User: The target is an endoribonuclease L-PSP family protein from Burkholderia arboris.

Target sequence: MIDREVIVPPTMQRVVERAGYAPAVRVGATVYCAGQVGRTPDLDVIADPEAQFLACWDNLRTVLEAAGCTFDDVVDMTTYHVGLSRHMAVFRDVKNRVFPRGTCAWTAIGVAELAHPGLLVEIKCVAIRRDAPAA

Starting minibinder: MREDDLEEFERLVSELQSIIRRYEEIAERNGGDPNLEALLRWARSVISYARERVAESDDGDDESEVRRGASILRSAIEAFERFARRLRN

The predicted pose of the binder on its target:
């Protein structure tokens, strides 16, 4: 039997109840994060790309913090982009300001669409929790 | 021209900071709203990001960076306006 911890930030309780998936799951030291997108609570998709990307990173940070992790703990990351060639320069610029460089295996891939019109990026990652709390 | 853009940028920073303070007070009085707390966290991130872009552009492509910073700040201010309208409804 896999011993797992379901991790739900306080701001995401309704998402779990409605959508039926966990924001993150920890197994041992490994934290598997569900994909995060650039929406804010009570808001529709953010139209400005830079603001949307910041919201996406902030949502990911919220999940990681609930797991006892920071961006420095991320070891693997896949980013899914609508309009990759149009937006990658701006996305990379935002990433370089908010996320440590050279610390994780990063794959960026273009997709036809994401779950809602106007979403430009979804970020999925795996983190390693270096100081896991006592069970 | 650049001076005018920088003045507008600083005005937007001050405006958003004032909005954040107002809603922080509302959150404390009402026992906290997780959605409002998330919106406040994002807005603070927007200010930090916009200031870093402008500070890093003092010798570079500064006019474009200041205008982009202002655009991001306006997006956050608009988000609070939408949030406020939802509270009234």

Model: Nothing here is measured; every structure and every effect on binding is a prediction.

User: What does Arg53→Asn + Ser75→Lys do to the binder?

Model: It is predicted to be very damaging. Arg53, on binder helix 2, forms salt bridges with target Glu50 and Asp93, while Ser75, on helix 3, only grazes the target. The candidate cannot be placed reliably. Losing those bridges is a plausible cause, though the lysine may contribute.

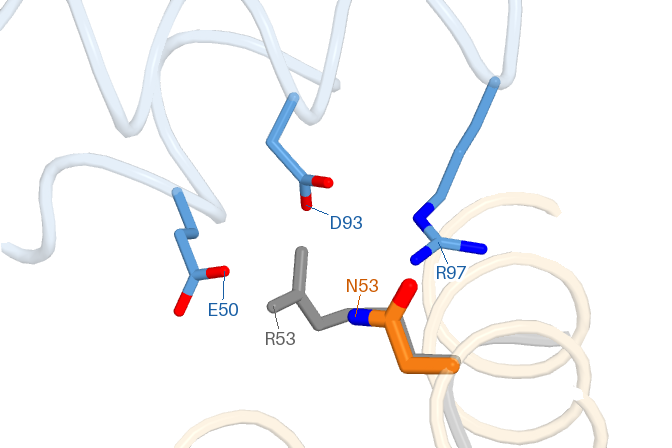
Arg53→Asn, with the old side chain gray, the new one orange, and target Glu50, Asp93 and Arg97 blue. These views use one predicted model apiece and draw its polar contacts as dashes; the description keeps to bonds found in a majority of the models.

User: And Glu56→Met + Arg68→Lys + Arg86→Leu?

Model: The calculation strongly disfavors it. In the starting binder, Glu56 pairs with target Arg97, Arg68 brushes Glu50, and Arg86 hydrogen-bonds to the backbone of Asp42. Methionine and leucine side chains cannot make such polar links, but no dependable binding arrangement emerges to show which loss matters.

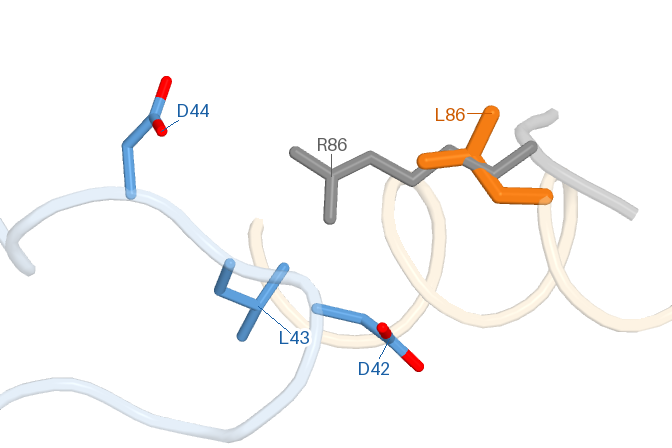
Arg86→Leu, overlaid on the earlier pose, with target Asp42, Leu43 and Asp44.

User: What about Glu52→Lys?

Model: This candidate is predicted to bind more weakly. Either side chain only skims target Arg97, and binder Asn35 loses contact with target Pro41. A positive charge near arginine may be unfavorable, though the contacts explain little.

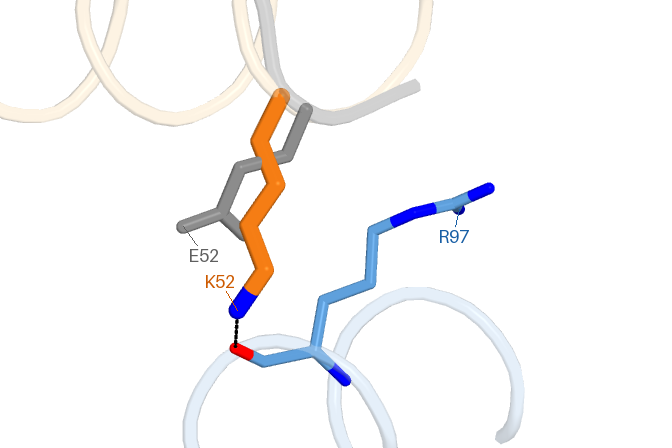
Glu52→Lys beside target Arg97.

User: How does Asn35→Ile + Arg86→Leu fare?

Model: Much weaker binding is predicted. Binder Asn35 lies against target Pro41 and Asp42, and both it and binder Arg86 hydrogen-bond to Asp42. The candidate's placement is uncertain, but hydrophobic replacements probably suit this acidic loop poorly.

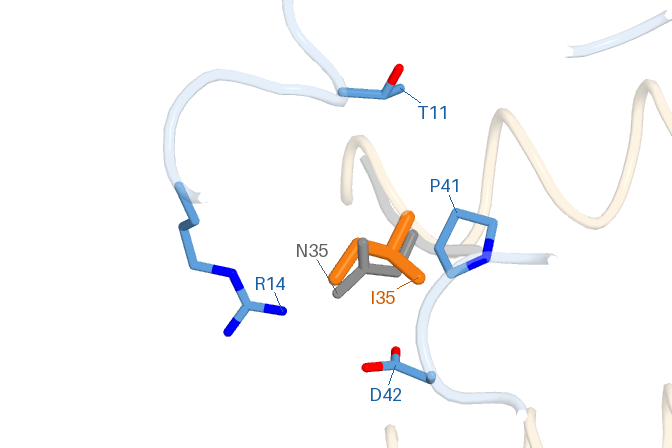
Asn35→Ile, overlaid on the earlier pose, with target Thr11, Arg14, Pro41 and Asp42.

User: And Arg53→Ile + Glu56→Tyr + Ser75→Ala?

Model: It is heavily disfavored by the calculation, so the starting design remains the incumbent. The binder gives up the charges that pair with target Glu50, Asp93 and Arg97, which may be why no convincing complex appears.

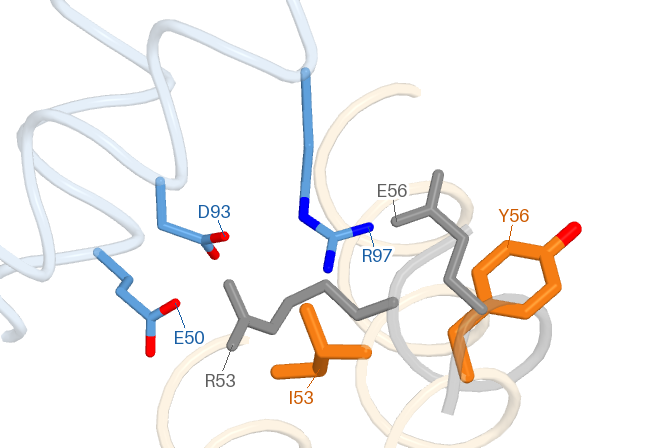
Arg53→Ile + Glu56→Tyr with target Glu50, Asp93 and Arg97.

User: What does Trp42→Phe do?

Model: It is predicted to be advantageous and is carried forward. On binder helix 2, tryptophan touches target Thr40, Ile46 and Ala55 and hydrogen-bonds to the backbone of Ala51. Phenylalanine keeps just the Ile46 and Ala55 contacts. The hydrogen bond appears dispensable, and the smaller ring may fit this nonpolar patch more comfortably.

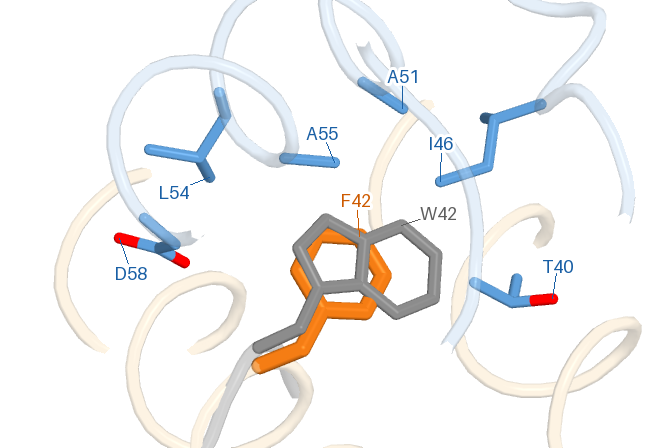
Trp42→Phe among target Thr40, Ile46, Ala51, Leu54, Ala55 and Asp58.

User: What about Pro34→Leu + Arg53→His?

Model: The candidate is predicted to bind far more weakly than the incumbent. Binder Pro34 rests on target Thr11, which leucine scarcely reaches. Histidine, shorter than arginine and mostly neutral, loses the bridges to target Glu50 and Asp93. That again suggests position 53 needs a positive charge, without isolating it.

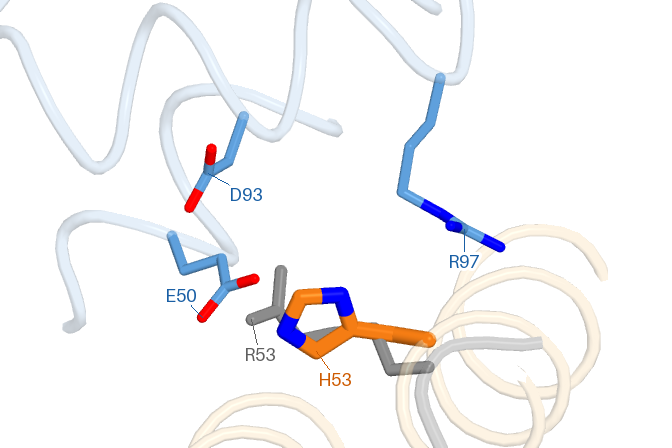
Arg53→His with target Glu50, Asp93 and Arg97.

User: And Ile72→Val + Ala79→Gln?

Model: The calculation favors this pair, which becomes part of the incumbent. On binder helix 3, valine preserves isoleucine's contacts with target Glu50 and Ala51. Alanine hardly meets the target, whereas the longer glutamine reaches its Ile46, perhaps covering more nonpolar surface. Binder Glu65 also gains a salt bridge to target Arg97. Neither mutation can take sole credit.

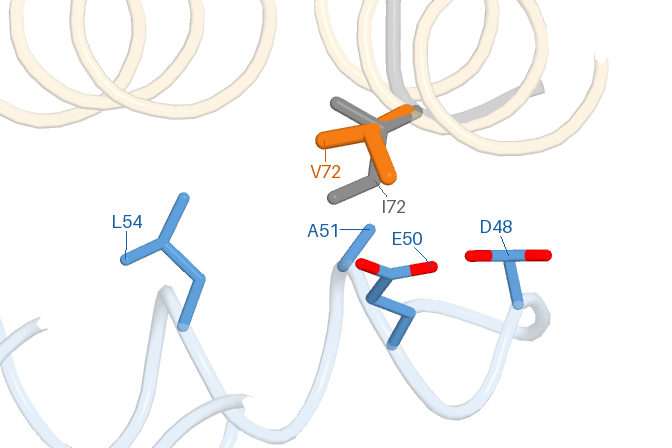
Ile72→Val with target Asp48, Glu50, Ala51 and Leu54.

User: How about Ser45→Arg + Arg53→Lys + Ser71→Asn?

Model: It is predicted to bind more tightly, and all three mutations are kept. At binder position 45, a hydrogen bond to target Asp58 becomes a salt bridge, despite target Arg61 nearby. Lysine retains the bridges to target Glu50 and Asp93, while asparagine loses serine's hydrogen bond to target Asp48. Elsewhere, binder Arg68 gains a bridge to Glu50, and binder Glu65 leaves target Arg97 to sit near Asp93. Better charge pairing overall may outweigh the losses.

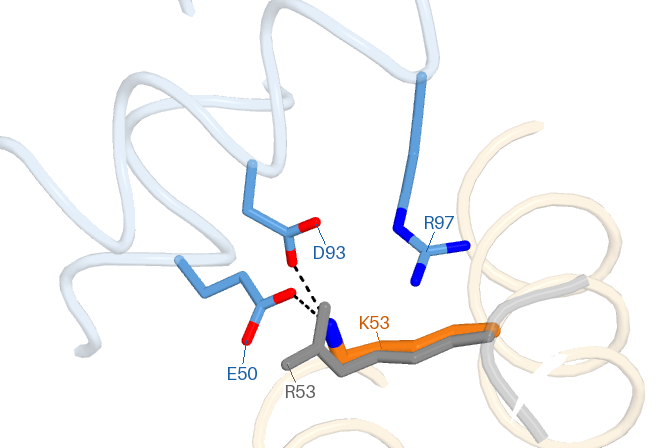
Arg53→Lys with target Glu50, Asp93 and Arg97.

User: What does Glu56→Asp do?

Model: It is predicted to be tolerated, without a gain, so the incumbent stays. The shorter acid still pairs with target Arg97, suggesting that either length serves, although binder Arg82 no longer nestles against target Asp44.

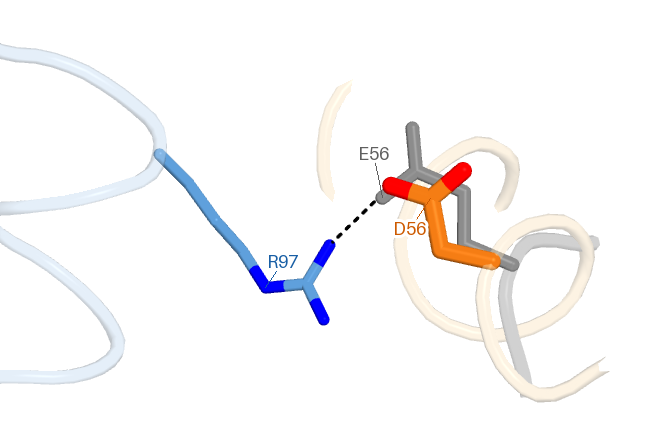
Glu56→Asp beside target Arg97.

User: And Glu52→Gln + Glu56→Asp + Glu81→Arg?

Model: Predicted binding is about the same, and none is adopted. Binder position 52 remains marginal to target Arg97, position 56 keeps its bridge there, and position 81 has no lasting target contact with either charge.

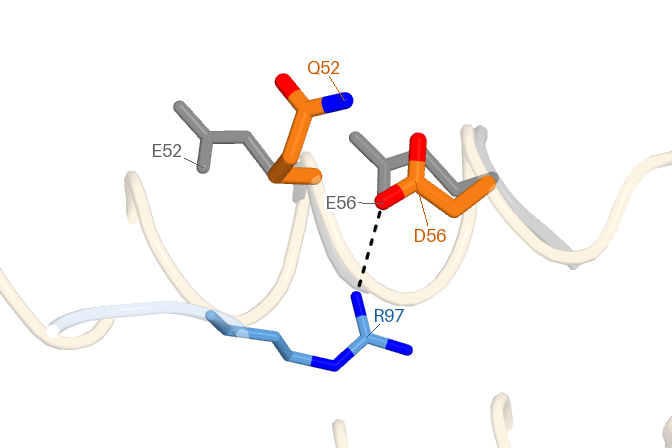
Glu52→Gln + Glu56→Asp near target Arg97.

User: What about Ala38→Gln + Ser57→Ala?

Model: The calculation has no real preference, so the incumbent stands. Binder Ala38 touches target Thr11; glutamine adds hydrogen bonds to target Thr11 and Asn59 and contact with Pro41. These may only repay the cost of taking polar groups out of water. Position 57, in a binder loop, makes no steady contact either way.

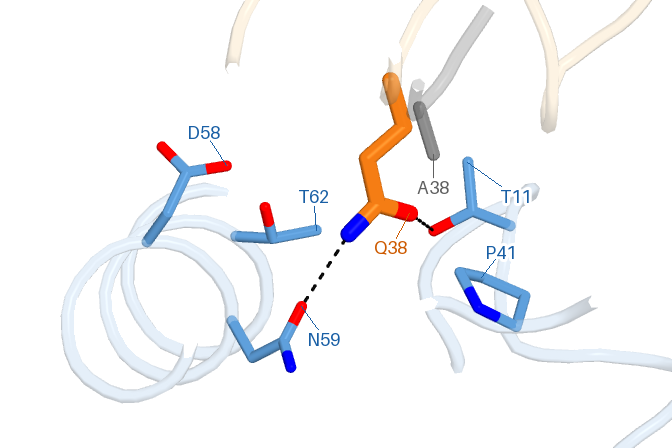
Ala38→Gln with target Thr11, Pro41, Asp58, Asn59 and Thr62.

User: How does Pro34→Asn + Val72→Ile + Arg86→Phe fare?

Model: It is predicted to be damaging. Asparagine keeps contact with target Thr11 and adds a hydrogen bond to the Pro10 backbone, and isoleucine meets the same residues as valine. However, binder Arg86 now pairs with target Asp44, and phenylalanine loses that hold. Binder Arg68 also loses its bridge to target Asp93. The lost charge pairs may be responsible.

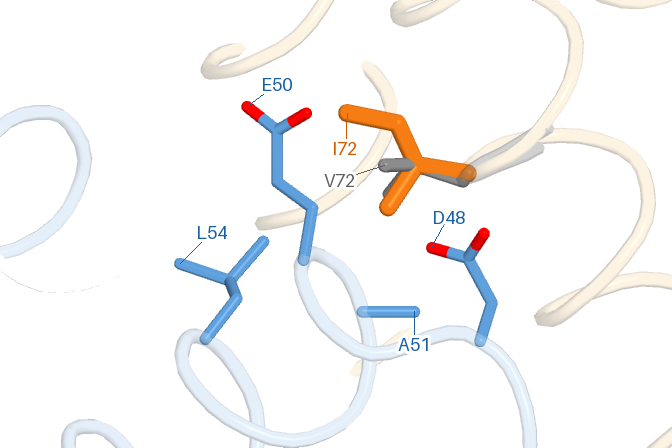
Val72→Ile with target Asp48, Glu50, Ala51 and Leu54.

User: And Asn30→Arg + Ala38→Gln + Glu52→Gln?

Model: These are predicted to be tolerated, with no advantage, and are not kept. Binder Gln38 again hydrogen-bonds to target Thr11 and Asn59. Position 30, on binder helix 1, stays out of the interface, and position 52 stays at its fringe.

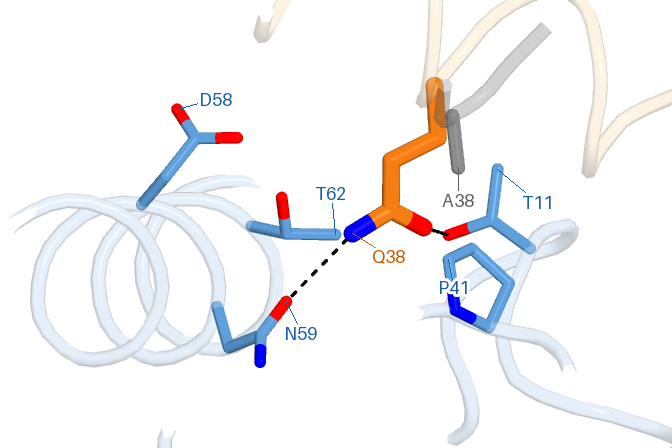
Ala38→Gln among target Thr11, Pro41, Asp58, Asn59 and Thr62.

User: What about Pro34→Leu + Ala38→Gln?

Model: The candidate is predicted to bind about as tightly as the incumbent, which stays. Leucine touches target Pro10 as well as Thr11, and glutamine hydrogen-bonds to target Asn59. Since leucine is acceptable here, histidine looks the likelier cause of the Pro34→Leu + Arg53→His result.

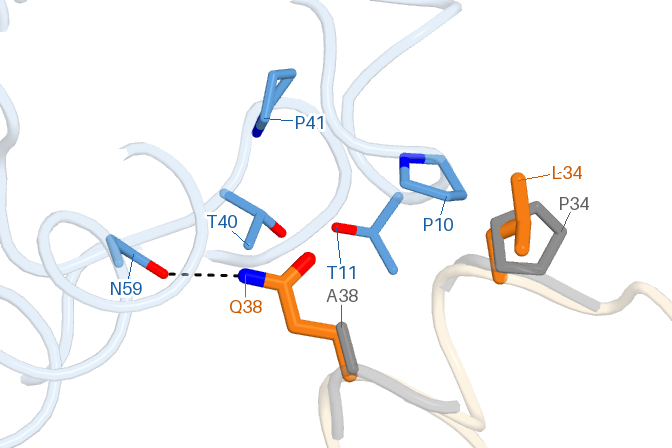
Pro34→Leu + Ala38→Gln with target Pro10, Thr11, Thr40, Pro41 and Asn59.

User: How about Tyr49→Phe + Ser75→His + Gln79→Glu?

Model: The calculation disfavors it by a wide margin. Phenylalanine loses tyrosine's hydrogen bond to target Glu50. Histidine presses against target Ile46 and Ala51, which serine only brushes, while binder residues 79 and 42 both lose Ile46, the new glutamate meeting target Thr40 instead. Crowding, or an extra negative charge by this acidic surface, could contribute.

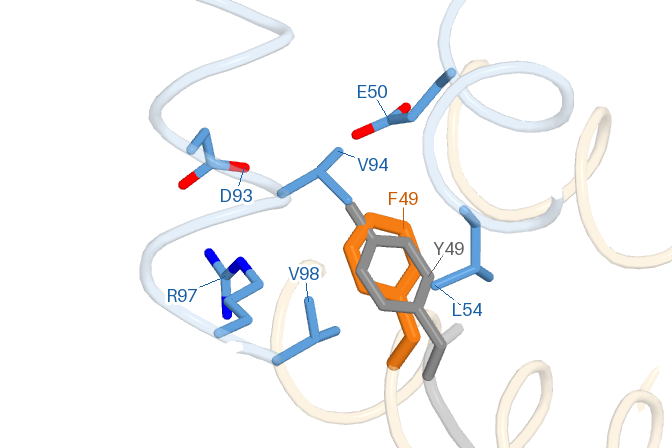
Tyr49→Phe with target Glu50, Leu54, Asp93, Val94, Arg97 and Val98.

User: And Tyr49→Phe alone?

Model: It is predicted to bind more weakly, though the drop is smaller. The ring still lies against target Glu50, Leu54, Val94 and Arg97, but has no hydroxyl to bond with Glu50. Binder Arg68 also loses its bridge to target Asp93, and binder Pro34 and Ala38 slip off target Thr11. The hydroxyl may therefore help align the wider interface.

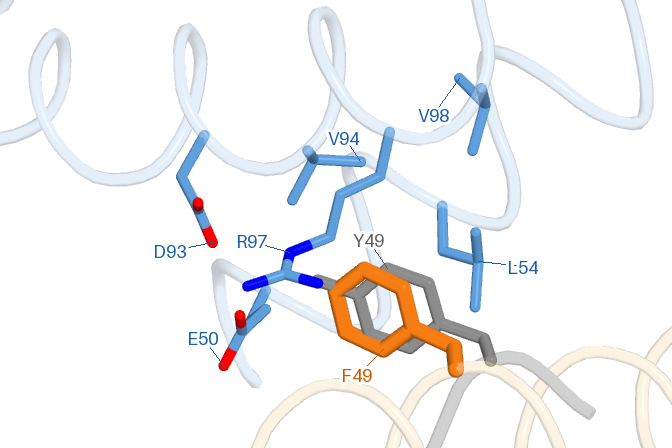
Tyr49→Phe among target Glu50, Leu54, Asp93, Val94, Arg97 and Val98.

User: Which design comes out best, and what does this target want?

Model: The best carries Trp42→Phe + Ser45→Arg + Arg53→Lys + Ser71→Asn + Ile72→Val + Ala79→Gln. It is predicted to bind much more tightly than the start, with a confidently modelled interface.

Final sequence: MREDDLEEFERLVSELQSIIRRYEEIAERNGGDPNLEALLRFARRVISYAREKVAESDDGDDESEVRRGANVLRSAIEQFERFARRLRN

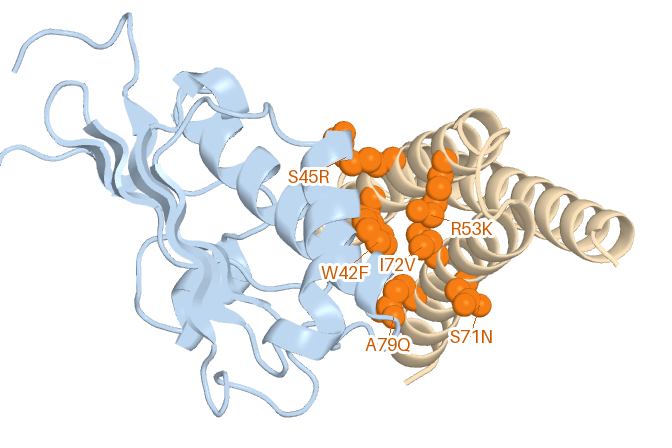
The final complex, with the target pale blue, the binder pale orange and side chains that differ from the start as orange spheres.

The predictions favor a compact nonpolar center on binder helices 2 and 3. Its best-supported choices are phenylalanine at 42, against target Ile46, Leu54 and Ala55, and tyrosine at 49, covering target Leu54 and Val94 while bonding to Glu50. Binder Val72 and Gln79, favored as a pair, extend this surface.

Around it, they favor long positive side chains facing the target's acids: binder Arg45 with Asp58, Lys53 and Arg68 with Glu50 and Asp93, and Arg82 and Arg86 with Asp44. Either acid at binder position 56 complements target Arg97.

They argue against removing the hydroxyl at 49 or placing lysine at 52. Uncharged replacements at 53 and 86 also look risky, although those occur only alongside other mutations. Extra contacts from positions 34 and 38 bring no evident predicted gain.